The starting design is an antibody Fv that sits against the strands and adjoining loops of Rof, a transcriptional antiterminator from Gammaproteobacteria.

Target sequence: MTSDYTPISCELYSEYELAIMRGRTLKVRWKDRYGMDRVETLRPTDLRTRRHAEFMIARNQLGQRRVLRLDRIVETQERGEA

Starting design: VH: QVQLQESGPGLVKPSETLSLTCTVSGFITPYDEFHWVRQAPGKGLEWLGVINYNGNTVYNTPFTSRLTISVDTSKNQFSLKLSSVTAADTAVYYCARSDDDFLLHWGQGTLVTVSS VL: EIVLTQSPDFQSVTPKEKVTITCRASQSVDDFLHWYQQKPDQSPKLLIKHASTLASGIPSRFSGSGSGTDFTLTINSLEAEDAATYYCQQAEGVPDTFGQGTKLEIK

Computed backbone of the complex, before any changes:
């Protein structure tokens, strides 16, 4: 009702869960909350569900925290173990 | 270690353009985002807009016709221009650096007074 | 626009007392809510990020709670240096918005 969130597929969600579990690093293209394109190499650390939306918590190469709404992730490319 | 400092004229005449510069000392990365926030005397904080290292900007809706934020990466400087100012634009202007979605480092602020 | 309404606007408090300040959002912001302290003639300083995570270097007497629409900043055992105006800020919606502020004075 209050969100334009569109859940990603269960298969894709599971791929993100595996990446976290295996310590994988992903090259991620996404739209941030301002609608600006971002491309970073991120190590996802958690997936989080809040009232109508799902988020990836990750750290970039500089250790900065990133919070990405899953339906705003445009593409990912697995880079390897972190 | 990241420090931000605002600079520019403290007095601007009505209808003219307010112009400020934020100078960043320390390391700028492609991931850094810089915000402008203002505070009218005795009032709260008002978000004006944001720029990333690539020069992409988003402005708060009331300011889209008057506000320009820009970056000069060779000088580690971010600039604000606000055109057609009135007394309502009198405020302390801050630049701030975000770590994704919160404003982590703030400049000291500079007061701009719009007066004839 | 997401409107943040703080309560109270102003509070005078005796040192060592516990203080709570509330922030209510006009729609859910999940935990994308942050708290700032602004002392007189100073720039704002981040206190709490993501509703409840203490920013680096902030004393443990500060804490935050809440999610969705109702948030609380708590200061346990106030100190004289805590005299300031406190702002909540949401980062779920664009534009970023701030609460109107809560001014604390220490008796």
């Amino acid at each position: 009702m209050t969100s334009d969130y569109t859940p990603i597929s269960c298969e894709l969600y599971s791929e993100y869960e595996l990446a976290i579990m295996r310590g994988r690093t992903l090259k991620v293209r996404w739209k941030d909350r301002y609608g600006m394109d971002r491309v970073e190499t991120l190590r996802p650390t958690d997936l989080r569900t809040r009232r109508h939306a799902e988020f990836m918590i990750a750290r970039n190469q500089l250790g900065q925290r990133r919070v990405l709404r899953l339906d705003r992730i445009v593409e990912t490319q697995e880079r390897g173990e972190a | 270690q990241v420090q931000l400092q605002e600079s520019g004229p403290g007095l601007v005449k009505p209808s003219e353009t307010l112009s400020l510069t934020c100078t960043v000392s320390g390391f700028i990365t492609p991931y850094d985002e810089f915000h402008w926030v203002r505070q009218a005397p005795g009032k709260g904080l008002e978000w004006l807009g944001v720029i990333n290292y690539n020069g992409n900007t988003v402005y708060n809706t009331p300011f889209t016709s008057r506000l320009t934020i820009s970056v000069d990466t060779s000088k580690n400087q971010f600039s604000l221009k606000l055109s057609s100012v009135t007394a309502a634009d009198t405020a302390v202007y801050y630049c701030a650096r975000s770590d994704d979605d919160f404003l982590l480092h703030w400049g000291q602020g500079t007061l701009v007074t719009v007066s004839s | 626009e997401i409107v943040l309404t703080q309560s109270p606007d102003f509070q005078s408090v005796t040192p060592k007392e516990k203080v709570t300040i509330t922030c209510r959002a006009s729609q859910s912001v999940d935990d994308f809510l942050h708290w700032y302290q602004q002392k007189p003639d100073q720039s704002p300083k981040l206190l709490i990020k993501h509703a409840s995570t203490l920013a680096s270097g902030i004393p443990s007497r500060f804490s935050g709670s809440g999610s969705g629409t109702d948030f609380t900043l708590t200061i346990n055992s106030l100190e004289a240096e805590d005299a300031a105006t406190y702002y909540c800020q949401q980062a779920e919606g664009v534009p970023d918005t701030f609460g109107q502020g809560t001014k604390l004075e220490i008796k």

Binder residues are marked VH or VL and numbered sequentially along each chain, not by an antibody scheme. VH packs around target Y34 and M36 and reaches L62 and Q64, while VL meets target R33, R48, R50 and R65. All structures and binding changes here are computed, not measured. Each mutant is compared with the baseline, the best design so far.

The first substitution, VL S52T, alters a CDR-L2 serine with no lasting target contact. Taken on its own, it is predicted to be binding-neutral. The threonine also stays clear of the target, which probably explains the result, although VL Q27 picks up a contact with target M1.

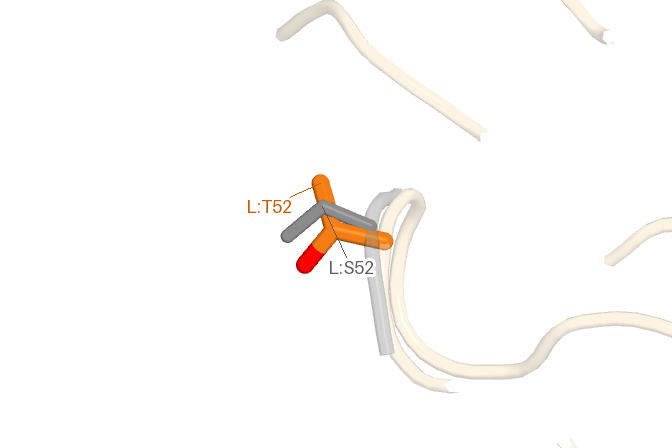
VL S52T, with the old side chain gray and the new one orange; target residues, blue in these close-ups, are too distant to appear here. Only one of the repeated predictions is pictured each time, with dashes for its possible hydrogen bonds; a bond that most other predictions lack is treated as absent in the text.

VH E33Y replaces a CDR-H1 glutamate that forms a salt bridge with target R38 but lies near the like-charged target D32. Predicted binding goes up, and this mutant becomes the baseline. The tyrosine hydrogen-bonds to target D32 and R38 and lies against Y34, M36 and R38. It likely helps by removing charge repulsion while adding an aromatic surface and a hydroxyl that can both donate and accept hydrogen bonds.

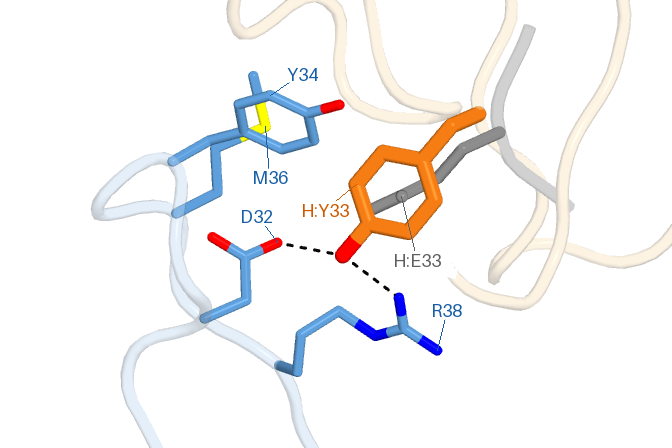
VH E33Y with target D32, Y34, M36 and R38.

VL F32L changes a CDR-L1 phenylalanine that rests on target R50. Its predicted affinity is classed as unaltered, and the baseline stands. The leucine holds no consistent contact, while VL E92 gains a salt bridge to target R51. The aromatic ring seems dispensable.

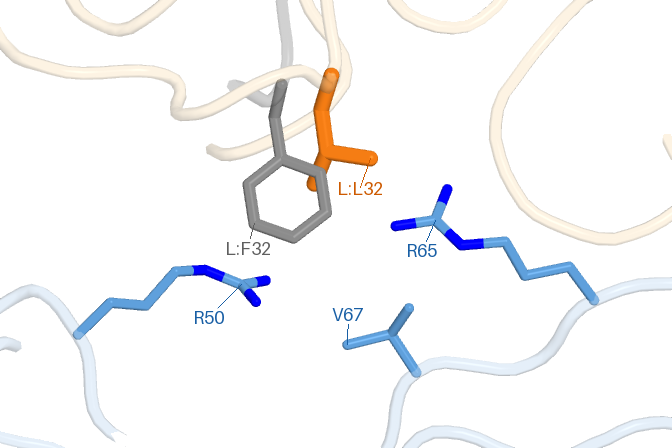
VL F32L with target R50, R65 and V67.

VH F27L alters a CDR-H1 residue that does not engage the target. Set against the baseline, the mutant is modelled as an equivalent binder and is not kept. The leucine is equally uninvolved, so the interface probably has little to gain or lose.

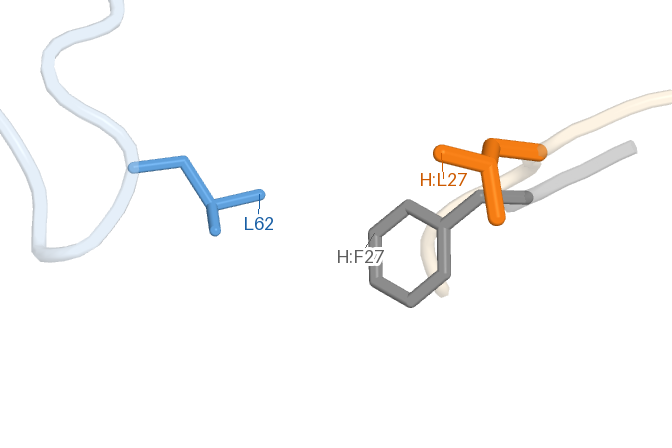
VH F27L with target L62.

The next mutant combines VH D99T with VL F32L. The CDR-H3 aspartate touches and hydrogen-bonds to target Q64, with a backbone bond to R66; the phenylalanine rests on target R50. The mutant gains predicted affinity, and both substitutions enter the baseline. The threonine preserves the hydrogen bonds, and the leucine grazes target R50, R65 and V67. VH D100 now engages target Q64 and the R65 backbone, VL Q27 bonds to target R51, and VH V58 leaves target M36. Since VL F32L alone is neutral, the gain probably depends on the threonine, which may settle the loop differently.

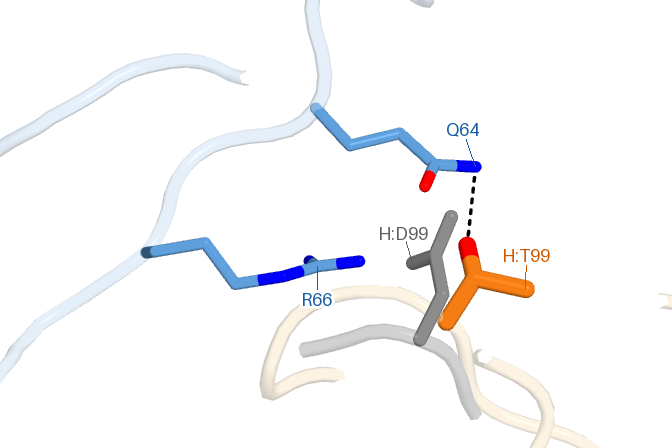
VH D99T with target Q64 and R66.

VL L32G removes the side chain that grazes target R50, R65 and V67. Modelling suggests poorer binding, so leucine stays. Glycine makes no persistent contact, and the recently added contacts of VH D100 and VL Q27 disappear. With phenylalanine and leucine both tolerated, some bulk here may support the loop, whereas glycine may loosen it.

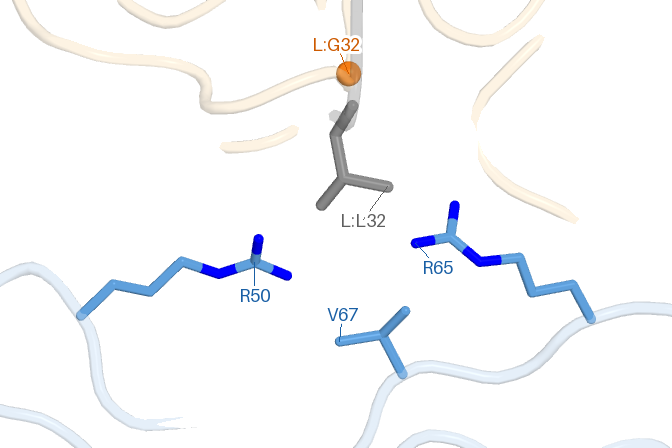
VL L32G with target R50, R65 and V67.

VH T99D is next paired with VL A91S in CDR-L3. The threonine bonds to target Q64 and R66, and the alanine backbone to target R33. Taken together, the substitutions are predicted to disfavor binding and are dropped. The new residues keep those bonds, but VH D100 and VL Q27 again lose contacts. This fits a preference for threonine at VH 99, though the serine may share responsibility.

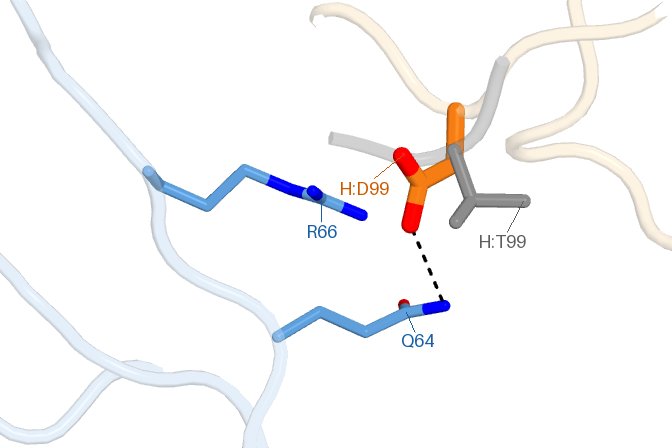
VH T99D with target Q64 and R66.

VL D30E and VL D96W change aspartates in CDR-L1 and CDR-L3. The first forms salt bridges with target R48 and R50; the second pairs with target R33 and hydrogen-bonds to Y34. Computed binding goes down sharply, and neither is kept. The glutamate merely leans on target R50 and the tryptophan on target Y34, while VH W47 and VL G93 lose their contacts. The lost charge pairs probably outweigh gains elsewhere, including a salt bridge from VH D101 to target R65.

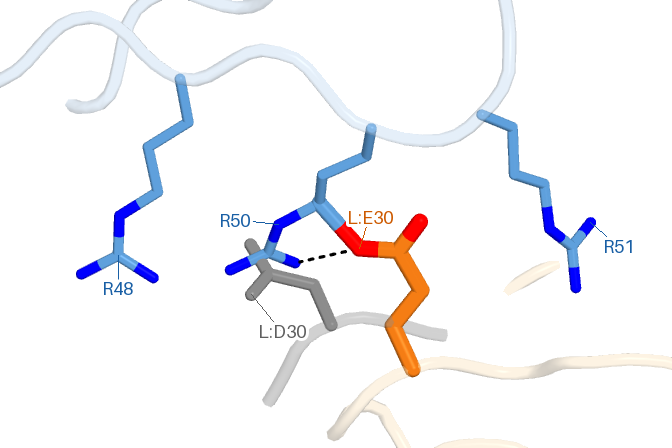
VL D30E with target R48, R50 and R51.

VH Y33R comes with VL D31N. The tyrosine spans target D32, Y34, M36 and R38, and the CDR-L1 aspartate pairs with target R48 and R65. Predicted affinity is severely compromised, so the baseline holds. The arginine forms a salt bridge with target D32 and reaches M36 and the D37 backbone, but the asparagine disengages, and VH T99 shifts from target Q64 and R66 to R38. Lost aromatic packing and lost acidic charge may both contribute.

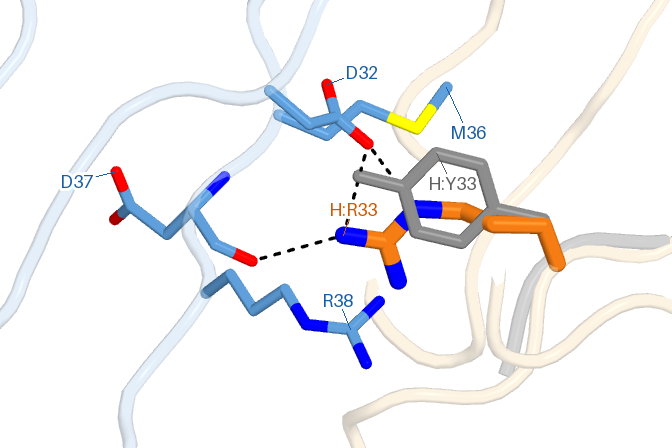
VH Y33R with target D32, M36, D37 and R38, the old binder superimposed on the new pose.

VH D100S changes a CDR-H3 aspartate that touches target Q64 and bonds to the R65 backbone. Set against the baseline, it is predicted to bind equally well and is not adopted. Serine retains the hydrogen bond, suggesting that the charge and the packing on target Q64 matter little.

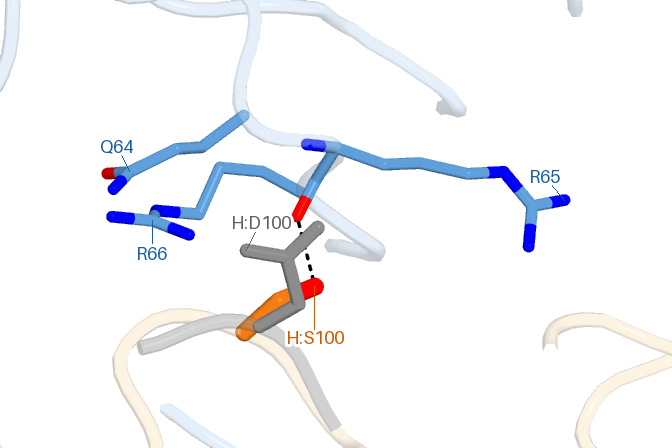
VH D100S with target Q64, R65 and R66.

VL D30E now appears alone, lengthening the side chain that pairs with target R48 and R50. The mutant loses predicted affinity and is set aside. Glutamate keeps only the bridge to target R50, and contacts from VH D100 and VL Q27 lapse. The shorter aspartate apparently fits these arginines better. The steeper fall of the earlier double mutant suggests that VL D96W adds a cost of its own.

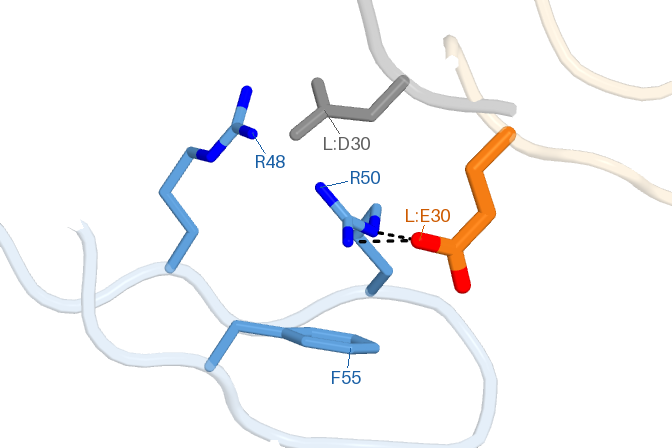
VL D30E with target R48, R50 and F55.

VL V94I enlarges a CDR-L3 valine nestled against target R33 and Y34. The calculation suggests poorer binding, and valine stays. Isoleucine touches only target Y34. VH D100 gains a salt bridge to target R66, but VL D31 loses its bridge to target R48 and VL H50 its bond to target R65. The extra carbon may nudge VL out of register.

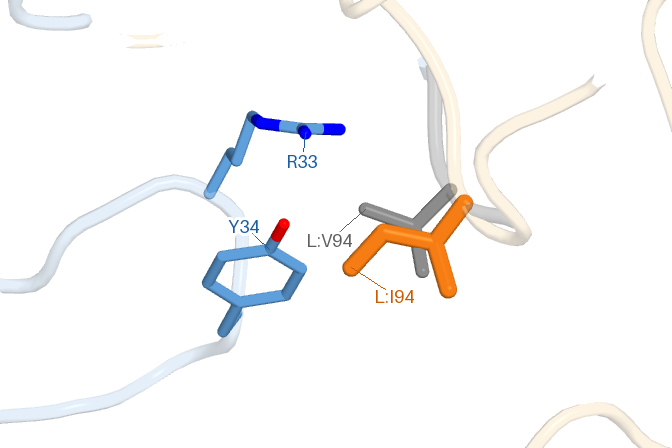
VL V94I with target R33 and Y34.

VH D100Q and VL D30Y replace the aspartates that meet target Q64 and R65, and target R48 and R50, respectively. Taken as a pair, they are expected to disfavor binding and are not retained. Glutamine preserves the old contacts. Tyrosine lies against target R50 and bonds to its backbone but cannot form salt bridges, and VL Q27 and E92 lose their bonds to target R51. The missing charge at VL 30 is a plausible cause, though the pair does not isolate it.

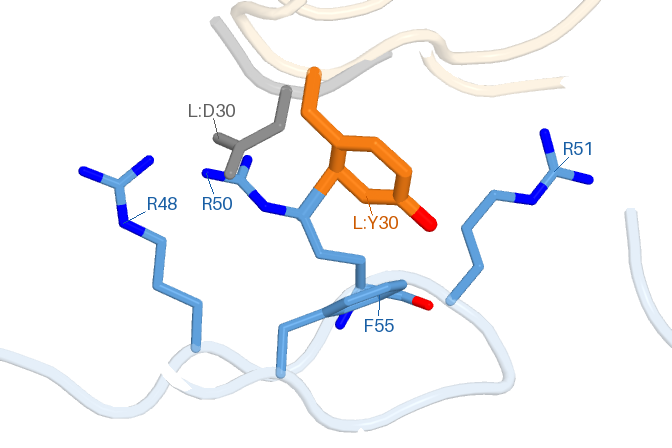
VL D30Y with target R48, R50, R51 and F55.

VL D31T and VL L32I alter neighbors, one paired with target R48 and R65, the other brushing target R50, R65 and V67. Predicted binding goes down, leaving the baseline in place. Threonine only skims target R50, isoleucine finds no stable contact, and CDR-H3 loses bonds to target Q64 and R65. As with VL D31N, removing the acid may be costly, but a second substitution again clouds the inference.

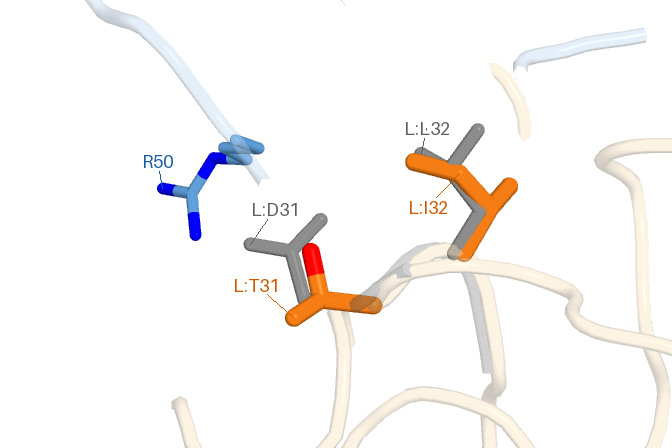
VL D31T and L32I with target R50, the old binder superimposed on the new pose.

VH S98Q lengthens a CDR-H3 serine that has no regular target contact. Predicted affinity is improved, and the mutant becomes the baseline. Glutamine just reaches target Y34. The VH Y31 backbone gains a bond to target R38 and VH D100 packs against target R65, while VH T99 gives up its bond to target Q64. So light a direct contact hardly explains the gain, which may be indirect.

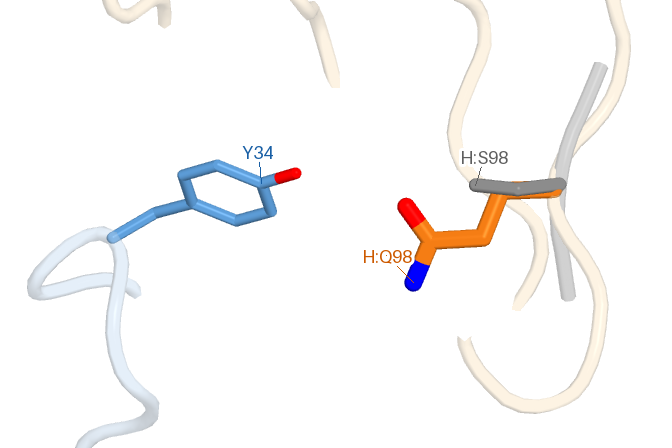
VH S98Q with target Y34.

VL D96Y replaces the aspartate that pairs with target R33 and bonds to Y34. Set against the baseline, the mutant is a far weaker predicted binder and is discarded. It cannot be placed reliably on the target, so its contacts are unknown. Together with VL D96W, it suggests that a bulky aromatic cannot stand in for this small acid.

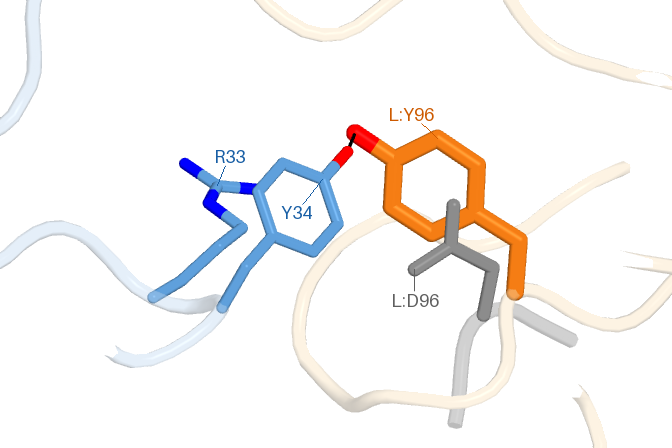
VL D96Y with target R33 and Y34.

VH P30R changes a CDR-H1 proline without a sustained target contact. The mutant keeps its predicted affinity, and the baseline is unchanged. The arginine bonds through its backbone to target R38 and also bonds to the target V39 backbone. VH Y31 trades its bond to target R38 for contacts with N60, Q61 and L62, so gains and losses may cancel.

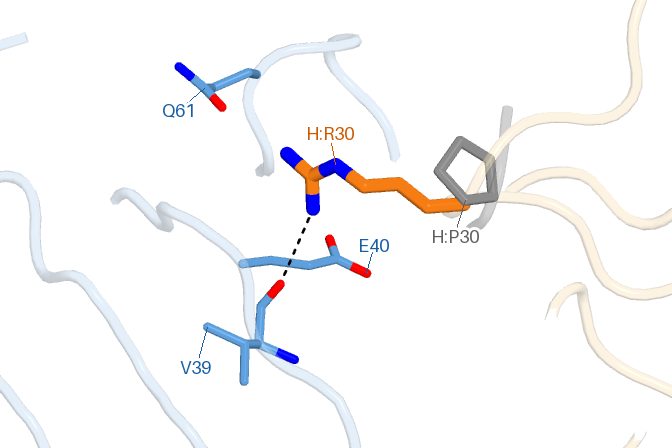
VH P30R with target V39, E40 and Q61.

The highest-ranked design carries VH E33Y, S98Q and D99T with VL F32L, and is predicted to bind far better than the start, through a confidently modelled interface.

Final design: VH: QVQLQESGPGLVKPSETLSLTCTVSGFITPYDYFHWVRQAPGKGLEWLGVINYNGNTVYNTPFTSRLTISVDTSKNQFSLKLSSVTAADTAVYYCARQTDDFLLHWGQGTLVTVSS VL: EIVLTQSPDFQSVTPKEKVTITCRASQSVDDLLHWYQQKPDQSPKLLIKHASTLASGIPSRFSGSGSGTDFTLTINSLEAEDAATYYCQQAEGVPDTFGQGTKLEIK

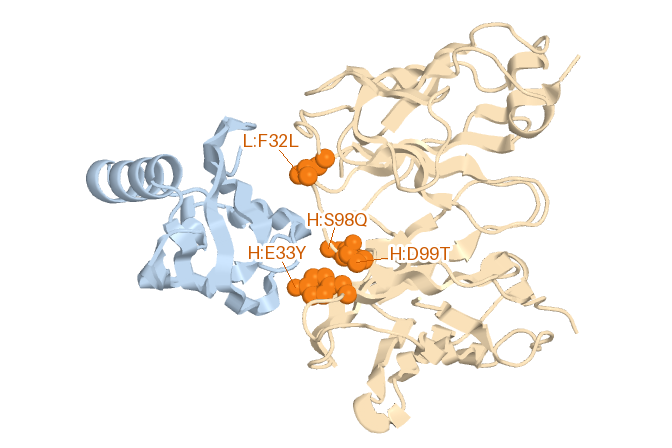
The final complex, with the target pale blue, the binder pale orange and the side chains that differ from the start as orange spheres.

Against this face of Rof, the predictions favor acids opposite the arginines and close packing around target Y34 and M36. The acids come from VL: D96 for target R33, D30 for target R48 and R50, D31 for target R48 and R65, and E92 for target R50 and R51. The packing centers on a tyrosine at VH 33, which also bonds to target D32 and R38, supported by VH W47, V50, N52, N56 and V58 and by VL V94. In CDR-H3, the predictions favor glutamine at VH 98 and threonine at VH 99, with either aspartate or serine at VH 100 to meet the target R65 backbone. They argue against aromatics at VL 96, glycine at VL 32, and even one extra carbon at VL 30 or VL 94. Less certainly, they also disfavor a charged residue at VH 33 and the removal of charge from VL 30 or VL 31.